The target was a glycine cleavage system transcriptional repressor from Halieaceae, possibly a single domain of it: MQKAIVVSFIAEDRPGIVERLAAVVAEHGGNWEDARLSQLGGKFAGLALVNLPIAAEAALRDAIAGLAEEAIDCTVTDAGEMPAQQGELLTLALVGPDRPGIIHEVTRALRGAGLNLSRLESTVKSAPMSAEPLFHATLEARAPAATDRTTLEQELDRIAEAMGLEIDLLQRD

The starting binder was a nanobody of 113 residues: QVQLQESGGGLVQPGGSLRLSCAASGTTRPIGFMGWYRQAPGKERELVASINRGDDIKYAESVEGRFTISRDNVKNTLYLQMNSLKPEDTAMYYCRDYLYESWGQGTQVTVSS

The two are predicted to dock like this:
Amino acid sequence: MQKAIVVSFIAEDRPGIVERLAAVVAEHGGNWEDARLSQLGGKFAGLALVNLPIAAEAALRDAIAGLAEEAIDCTVTDAGEMPAQQGELLTLALVGPDRPGIIHEVTRALRGAGLNLSRLESTVKSAPMSAEPLFHATLEARAPAATDRTTLEQELDRIAEAMGLEIDLLQRD
Amino acid sequence: QVQLQESGGGLVQPGGSLRLSCAASGTTRPIGFMGWYRQAPGKERELVASINRGDDIKYAESVEGRFTISRDNVKNTLYLQMNSLKPEDTAMYYCRDYLYESWGQGTQVTVSS
Repeated sequence: MQKAIVVSFIAEDRPGIVERLAAVVAEHGGNWEDARLSQLGGKFAGLALVNLPIAAEAALRDAIAGLAEEAIDCTVTDAGEMPAQQGELLTLALVGPDRPGIIHEVTRALRGAGLNLSRLESTVKSAPMSAEPLFHATLEARAPAATDRTTLEQELDRIAEAMGLEIDLLQRD
Repeated sequence: QVQLQESGGGLVQPGGSLRLSCAASGTTRPIGFMGWYRQAPGKERELVASINRGDDIKYAESVEGRFTISRDNVKNTLYLQMNSLKPEDTAMYYCRDYLYESWGQGTQVTVSS
């Protein structure tokens, strides 16, 4: 009998973090599957999907918890059911003067349209030849077939005008 | 990705005027947060003017009152109206899209008698 767990972790960025976590997973008969990991703010952190025999779960969870002794802070949860992929994948790219509330307003519009956000990356960096900080972000979301694209686009345009943002909604062919 | 094509540069006498255009392609959304930069030989590229989606406009002090940035969302085109041109305005002028961090190839403006 097999089950899947999600392991989240964070540590101070240093060599060998992934090797240690992967070793613990392998030592307990786990299979490291999907993962999303990133270096950010002097940390290294992410999520890994691990498939394992149910009989090995308690020992694996204990071993993962023990990584705290190596300053790797982990949380383990049962994996959820994989939803059927429905709707079109949309990508939003945005830029504007850095200010509070950009992500909140944009994600509120996506939620109001029924979109399920699956990925977000953002950064603040200076405009070219200027000290002006600009906020950049890329978001990915699934739009159900019934999504009112016209209303979503109108709401995004309203946010863009109010906050001085440029927002581009990229659709797959 | 967005592709940018500048036009409208040329040779003009001091006190003259030019209008630069930057046509944006490779996107179906209206352009919003864009800028004009310029680079004289041997100098760093510098901001001339920018406009964001909310119509907040910034100008370099050296061009304020003489240059006007605008955009036409129907034509998906950014403009720079340059009046009262001075020899110091001689440079290659570049269009910038801040969203995709793209530059155009530039259009030369030369102001001389």

The site combined the target's strands with a neighbouring helix and loops. One side was acidic, with Asp157, Glu161, Glu166 and Asp168, and faced the binder's Arg29 and Arg53. Alongside lay a nonpolar surface, formed by target Ala93, Leu94, Val95, Pro128 and Leu134, which met CDR3, the nanobody's third binding loop.

Residues are numbered sequentially along each chain, without an antibody scheme. All structures and outcomes here were predicted by computation, and none was measured. Each trial began from the best design so far, called the parent.

## Trial 1: L99I+Y100L

In CDR3, Leu99 lay against target Ala93, Leu94, Val95 and Glu166, while Tyr100 hydrogen-bonded to target Asp168. The sequence containing L99I+Y100L was predicted to bind far more loosely than the parent. No reliable structure of the complex emerged. Leucine lacks tyrosine's hydroxyl, and isoleucine branches closer to the backbone than leucine, so either replacement could have been responsible.

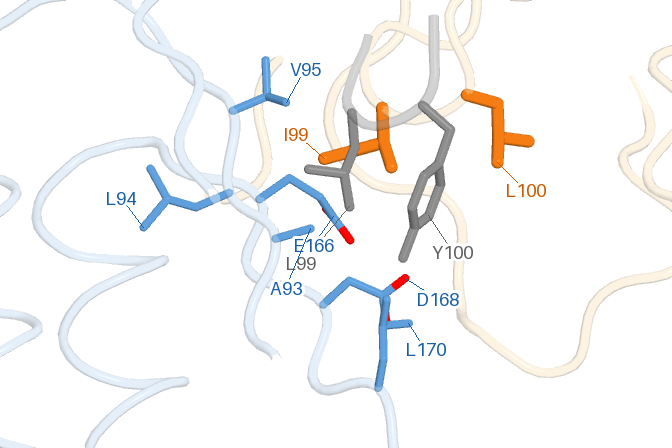
L99I+Y100L near target Val95, Glu166 and Asp168, with old side chains in gray, new ones in orange and target residues in blue. Only one of the repeated predictions is pictured each time, with dashes for its possible hydrogen bonds; the text counts only contacts that most of the models share.

## Trial 2: Y98H

Tyr98, also in CDR3, rested on target Pro128 and Leu134. With Y98H, the predicted interaction was severely undermined. The binder could not be placed with confidence, but histidine's smaller, more polar ring was plausibly a poor cover for these nonpolar residues.

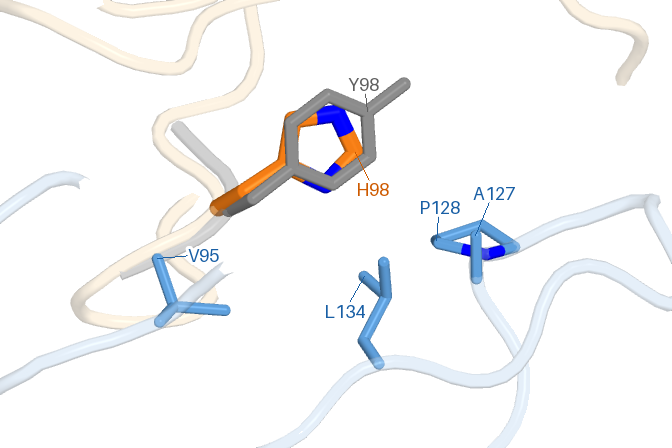
Y98H beside target Val95, Ala127, Pro128 and Leu134.

## Trial 3: E101Y

Glu101 of CDR3 formed a salt bridge with target Lys125 and touched His136. In the E101Y variant, the modelled interaction was weakened. The tyrosine reached target Pro128 and hydrogen-bonded to His136, but the salt bridge was gone, and binder Tyr98 and Trp103 lost their own contacts with Pro128. The new ring apparently did not repay the loss of a charge pair and the disturbance to its neighbours.

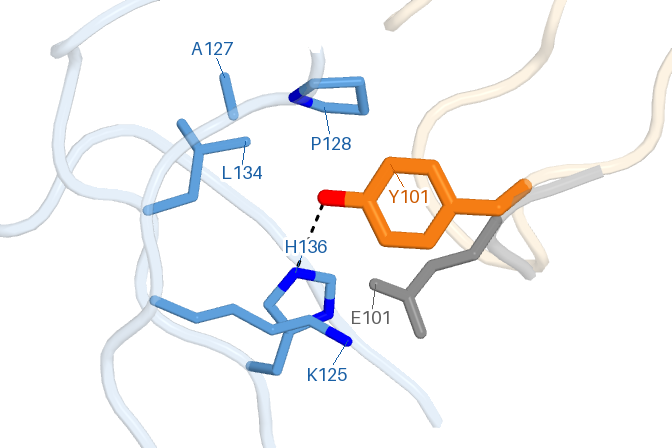
E101Y with target Lys125, Pro128 and His136.

## Trial 4: Y98R

Y98R put a flexible, positive side chain where the binder's tyrosine had covered target Pro128 and Leu134. Compared with the parent, its predicted binding was judged far worse. There was no dependable structure to inspect. Burying a charge on a nonpolar surface is generally costly, which may explain the result.

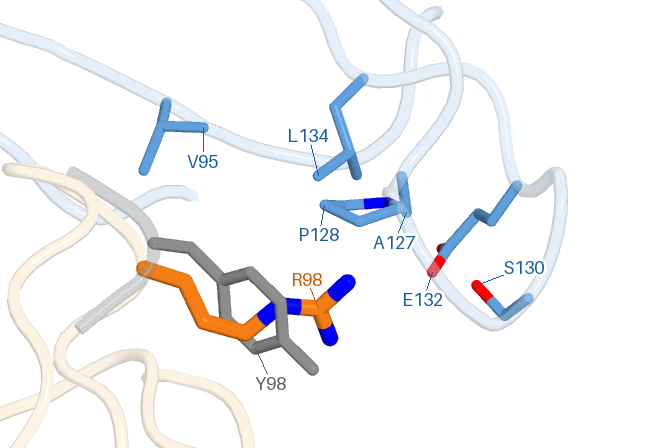
Y98R among target Val95, Pro128, Glu132 and Leu134.

## Trial 5: G54A+Y98W

Gly54 of CDR2 only grazed target Ala160, Glu161 and Gly164, whereas Tyr98 sat on target Pro128 and Leu134. G54A+Y98W was predicted to disfavor complex formation. Tryptophan kept the tyrosine's partners and added target Ala127, alanine remained peripheral, and binder Arg29 gained a salt bridge to target Glu166. These contacts did not explain the decline, and neither replacement was tested alone.

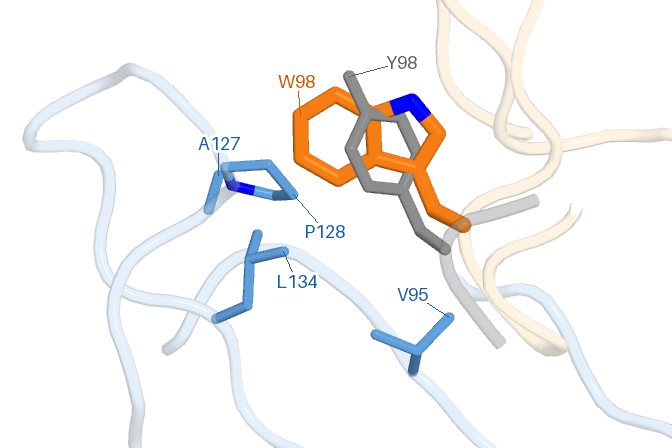
Y98W against target Val95, Ala127, Pro128 and Leu134.

## Trial 6: L99N

L99N exchanged the binder leucine lying on target Ala93, Leu94, Val95 and Glu166 for a polar residue of similar shape. The verdict on predicted binding was that it worsened greatly, and no trustworthy arrangement of the chains was found. An amide here would probably give up hydrogen bonds to water while offering little hydrophobic packing in return.

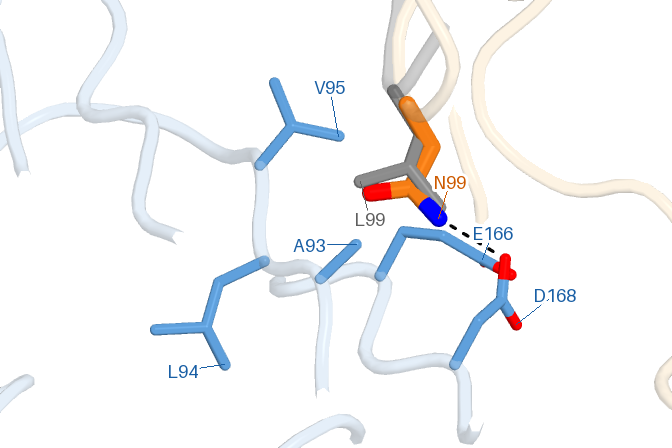
L99N next to target Ala93, Leu94, Val95 and Glu166.

## Trial 7: F33V

The parent was still the starting design, whose Phe33 in CDR1 contacted target Val95, Gly96, Pro97 and Leu134 and made a backbone hydrogen bond to Glu166. The sequence containing F33V was predicted to bind more tightly and became the parent.

Valine retained the backbone bond and the Val95 contact, and now packed against target Leu165 and Glu166. Binder Asn52 took up contact with target Pro97, although Arg29 lost its salt bridge to target Asp157. A compact, β-branched residue may have fitted the target strand more comfortably than the large ring.

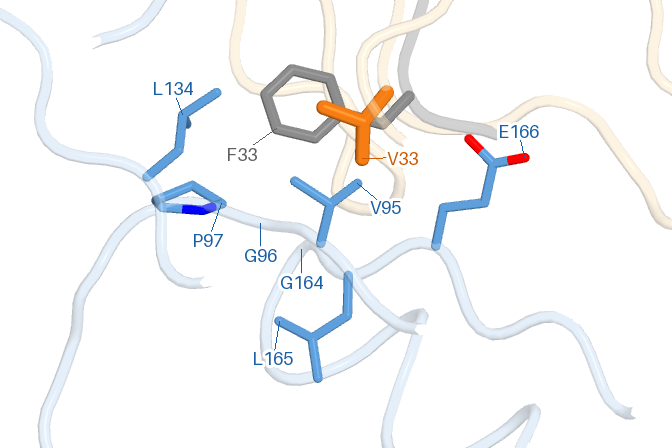
F33V with target Val95, Pro97, Leu134, Leu165 and Glu166.

## Trial 8: R29E

In the new parent, Arg29 of CDR1 formed a salt bridge with target Asp168. Owing to R29E, the computed interaction was badly undermined. The complex was too uncertain to show contacts, but reversing the charge probably turned attraction to this acidic stretch into repulsion.

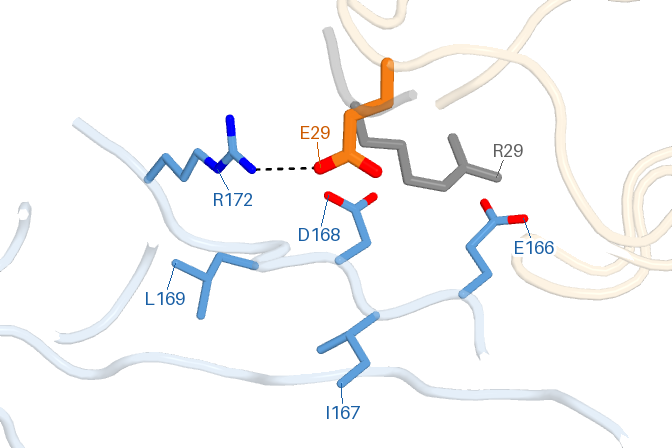
R29E near target Glu166, Ile167 and Asp168.

## Trial 9: R53S

Arg53 of CDR2 paired with target Asp157 and lay along Ala160, Gly164 and Leu165. In the R53S variant, the predicted interaction was weakened. Serine touched Gly164 and hydrogen-bonded to the Leu165 backbone, but no longer reached the target helix. Binder Arg29 picked up the salt bridge to Asp157, which seemingly did not make up for the missing charge and packing at position 53.

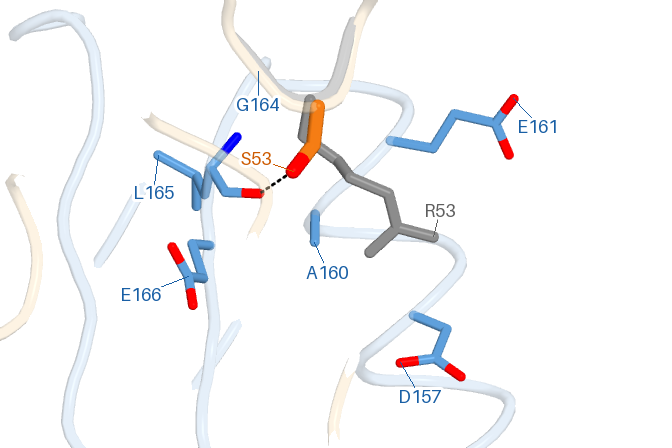
R53S beside target Asp157, Ala160, Gly164 and Leu165.

## Trial 10: R29H+G54H

Histidines replaced binder Arg29, the partner of target Asp168, and Gly54, which skimmed target Glu161 and Gly164. Against the parent, the predicted binding of R29H+G54H was judged far worse, with no credible binding geometry. Histidine is shorter than arginine and mostly neutral, so it may have forfeited the salt bridge. Crowding at position 54 could also have contributed.

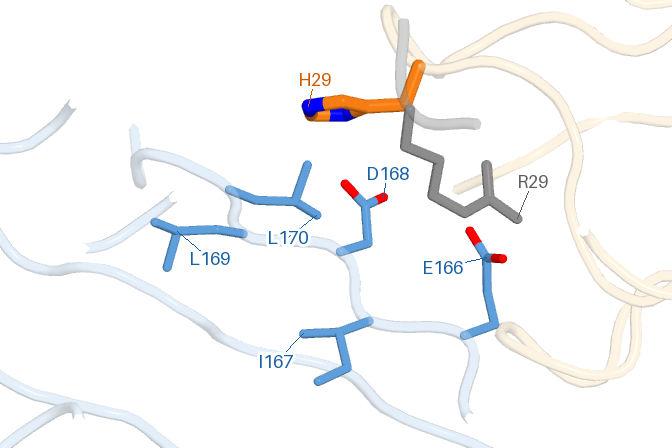
R29H with target Glu166, Asp168 and Leu169.

## Trial 11: R53W

R53W placed a bulky ring where the binder's arginine had paired with target Asp157 and touched Ala160, Gly164 and Leu165. It was predicted to disfavor complex formation strongly, and the new contacts could not be established. Both serine and tryptophan removed the charge, so the larger penalty here suggested that the rigid ring was also hard to accommodate.

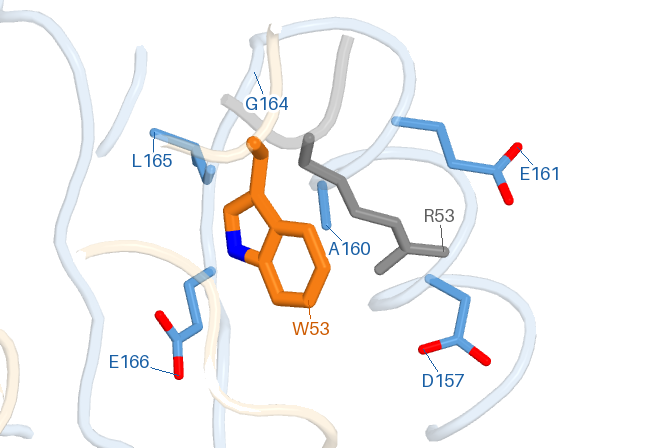
R53W near target Asp157, Ala160, Glu161 and Gly164.

## Trial 12: Y98F

In this parent, binder Tyr98 contacted target Val95, Ala127, Pro128 and Leu134, and Y98F removed only its hydroxyl. The computed verdict was that binding worsened. Phenylalanine kept Val95 and Leu134 but lost Ala127 and Pro128, so the hydroxyl may have helped the ring engage that target loop. Taken with the earlier replacements, this pointed to a preference for tyrosine's particular shape and length.

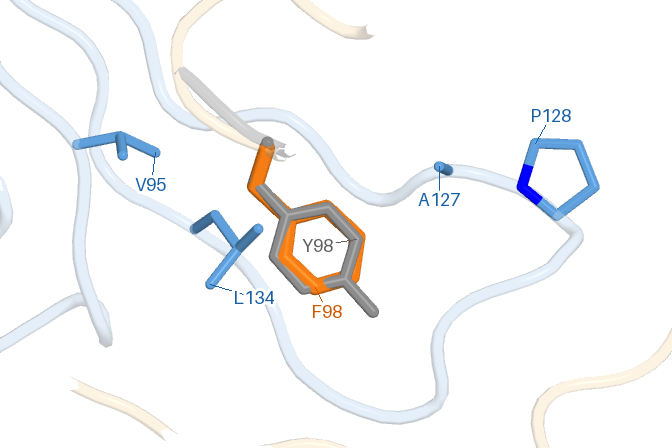
Y98F against target Val95, Ala127, Pro128 and Leu134.

## Trial 13: T27N

Thr27 of CDR1 made only glancing contact with target Asp168. The sequence containing T27N was predicted to bind about as tightly as the parent, and was not carried forward. Asparagine stayed equally marginal. Its binder neighbour Thr28 gained hydrogen bonds to target Asp168 and the Leu169 backbone, perhaps merely trading away similar bonds to water.

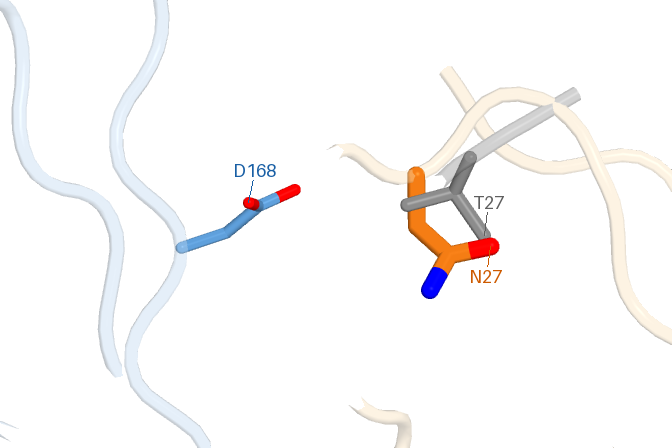
T27N next to target Asp168.

## Trial 14: G32E+N52S

Gly32 of CDR1 hydrogen-bonded through its backbone to target Glu166, and Asn52 of CDR2 touched target Pro97 and Gly164. With G32E+N52S, the modelled interaction was greatly undermined, leaving no reliable picture of the interface. Glutamate would bring bulk and negative charge close to Glu166, while serine might lose the asparagine's packing. The two effects could not be separated.

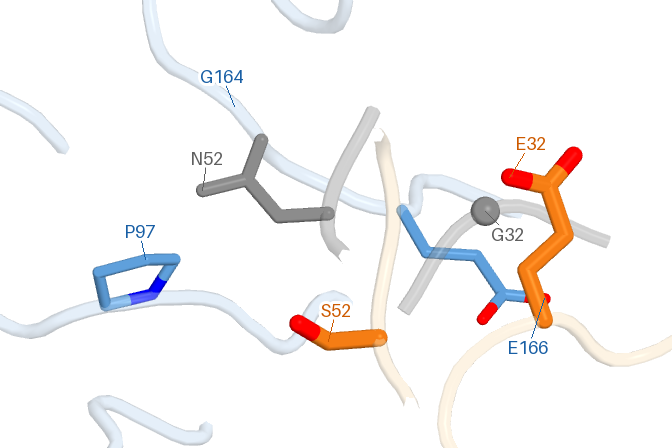
G32E+N52S with target Pro97, Gly164 and Glu166.

## Trial 15: T27K

T27K put a long, positive side chain in place of the binder threonine that brushed target Asp168. In this variant, the predicted interaction was strengthened, and T27K joined F33V in the parent.

Lysine formed a salt bridge with target Glu166 and leaned on Asp168, while binder Asn52 lost contact with target Pro97. Binder Thr28 gained the same hydrogen bonds as with T27N. Since those had brought no clear benefit before, the added charge was the likelier cause.

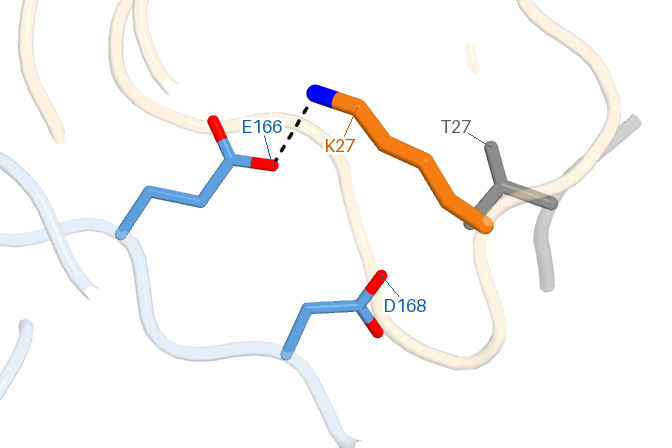
T27K beside target Glu166 and Asp168.

## Trial 16: T28H+D56E

Thr28 of CDR1 now hydrogen-bonded to target Asp168 and the Leu169 backbone, while Asp56 of CDR2 had no lasting target contact. Compared with the parent, the predicted binding of T28H+D56E was judged better, and both replacements were kept.

Histidine preserved the backbone bond to Asp168 and the bond to Leu169, but lost threonine's side-chain bond to Asp168. Glu56, one carbon longer than aspartate, reached target Arg99 to form a salt bridge. Nearby packing also shifted, with binder Asn52 regaining target Pro97. The new charge pair was a plausible contributor, but neither replacement was isolated.

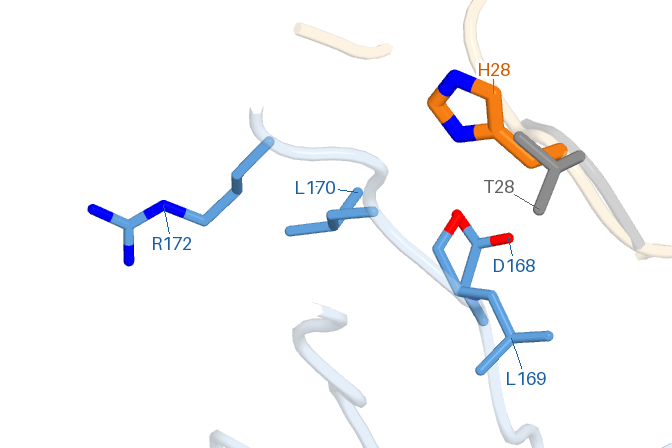
T28H near target Asp168, Leu169, Leu170 and Arg172.

## The final design

The best design carried T27K+T28H+F33V+D56E and was predicted to bind far better than the start, with a confidently modelled interface.

Its sequence was: QVQLQESGGGLVQPGGSLRLSCAASGKHRPIGVMGWYRQAPGKERELVASINRGDEIKYAESVEGRFTISRDNVKNTLYLQMNSLKPEDTAMYYCRDYLYESWGQGTQVTVSS

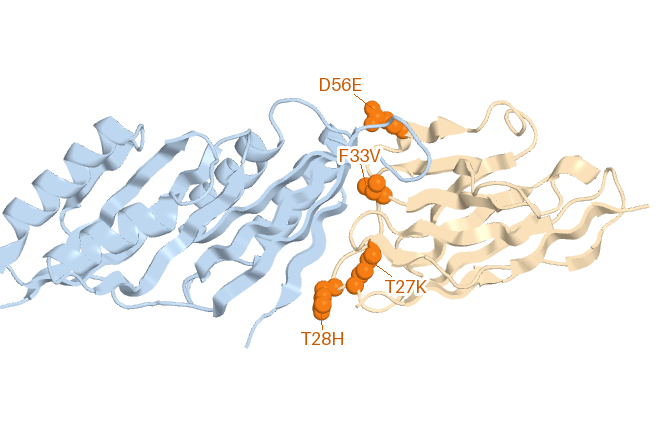
The whole final complex, with the target in pale blue, the binder in pale orange and side chains that differ from the start as orange spheres.

## What the target wants

The predictions favored positive binder residues facing the target's acidic side. In the final design, Lys27 paired with target Glu166, Arg29 with Glu153 and Asp157, and Arg53 with Asp157 and Glu161. Where the target was basic, glutamate suited the binder: Glu101 against target Lys125 and, less certainly, Glu56 against target Arg99.

On the nonpolar surface, they favored tyrosine at binder position 98, leucine at 99, and valine over phenylalanine at 33. Binder Gly32 and Tyr100 supplied hydrogen bonds to the target strand and looked worth keeping, although each was changed only alongside another residue.

The changes to avoid, by these predictions, were removing either arginine at 29 or 53, giving up the charge at 101, adding negative charge opposite target Glu166 and Asp168, making position 99 polar, and replacing Tyr98, even with a residue as similar as phenylalanine.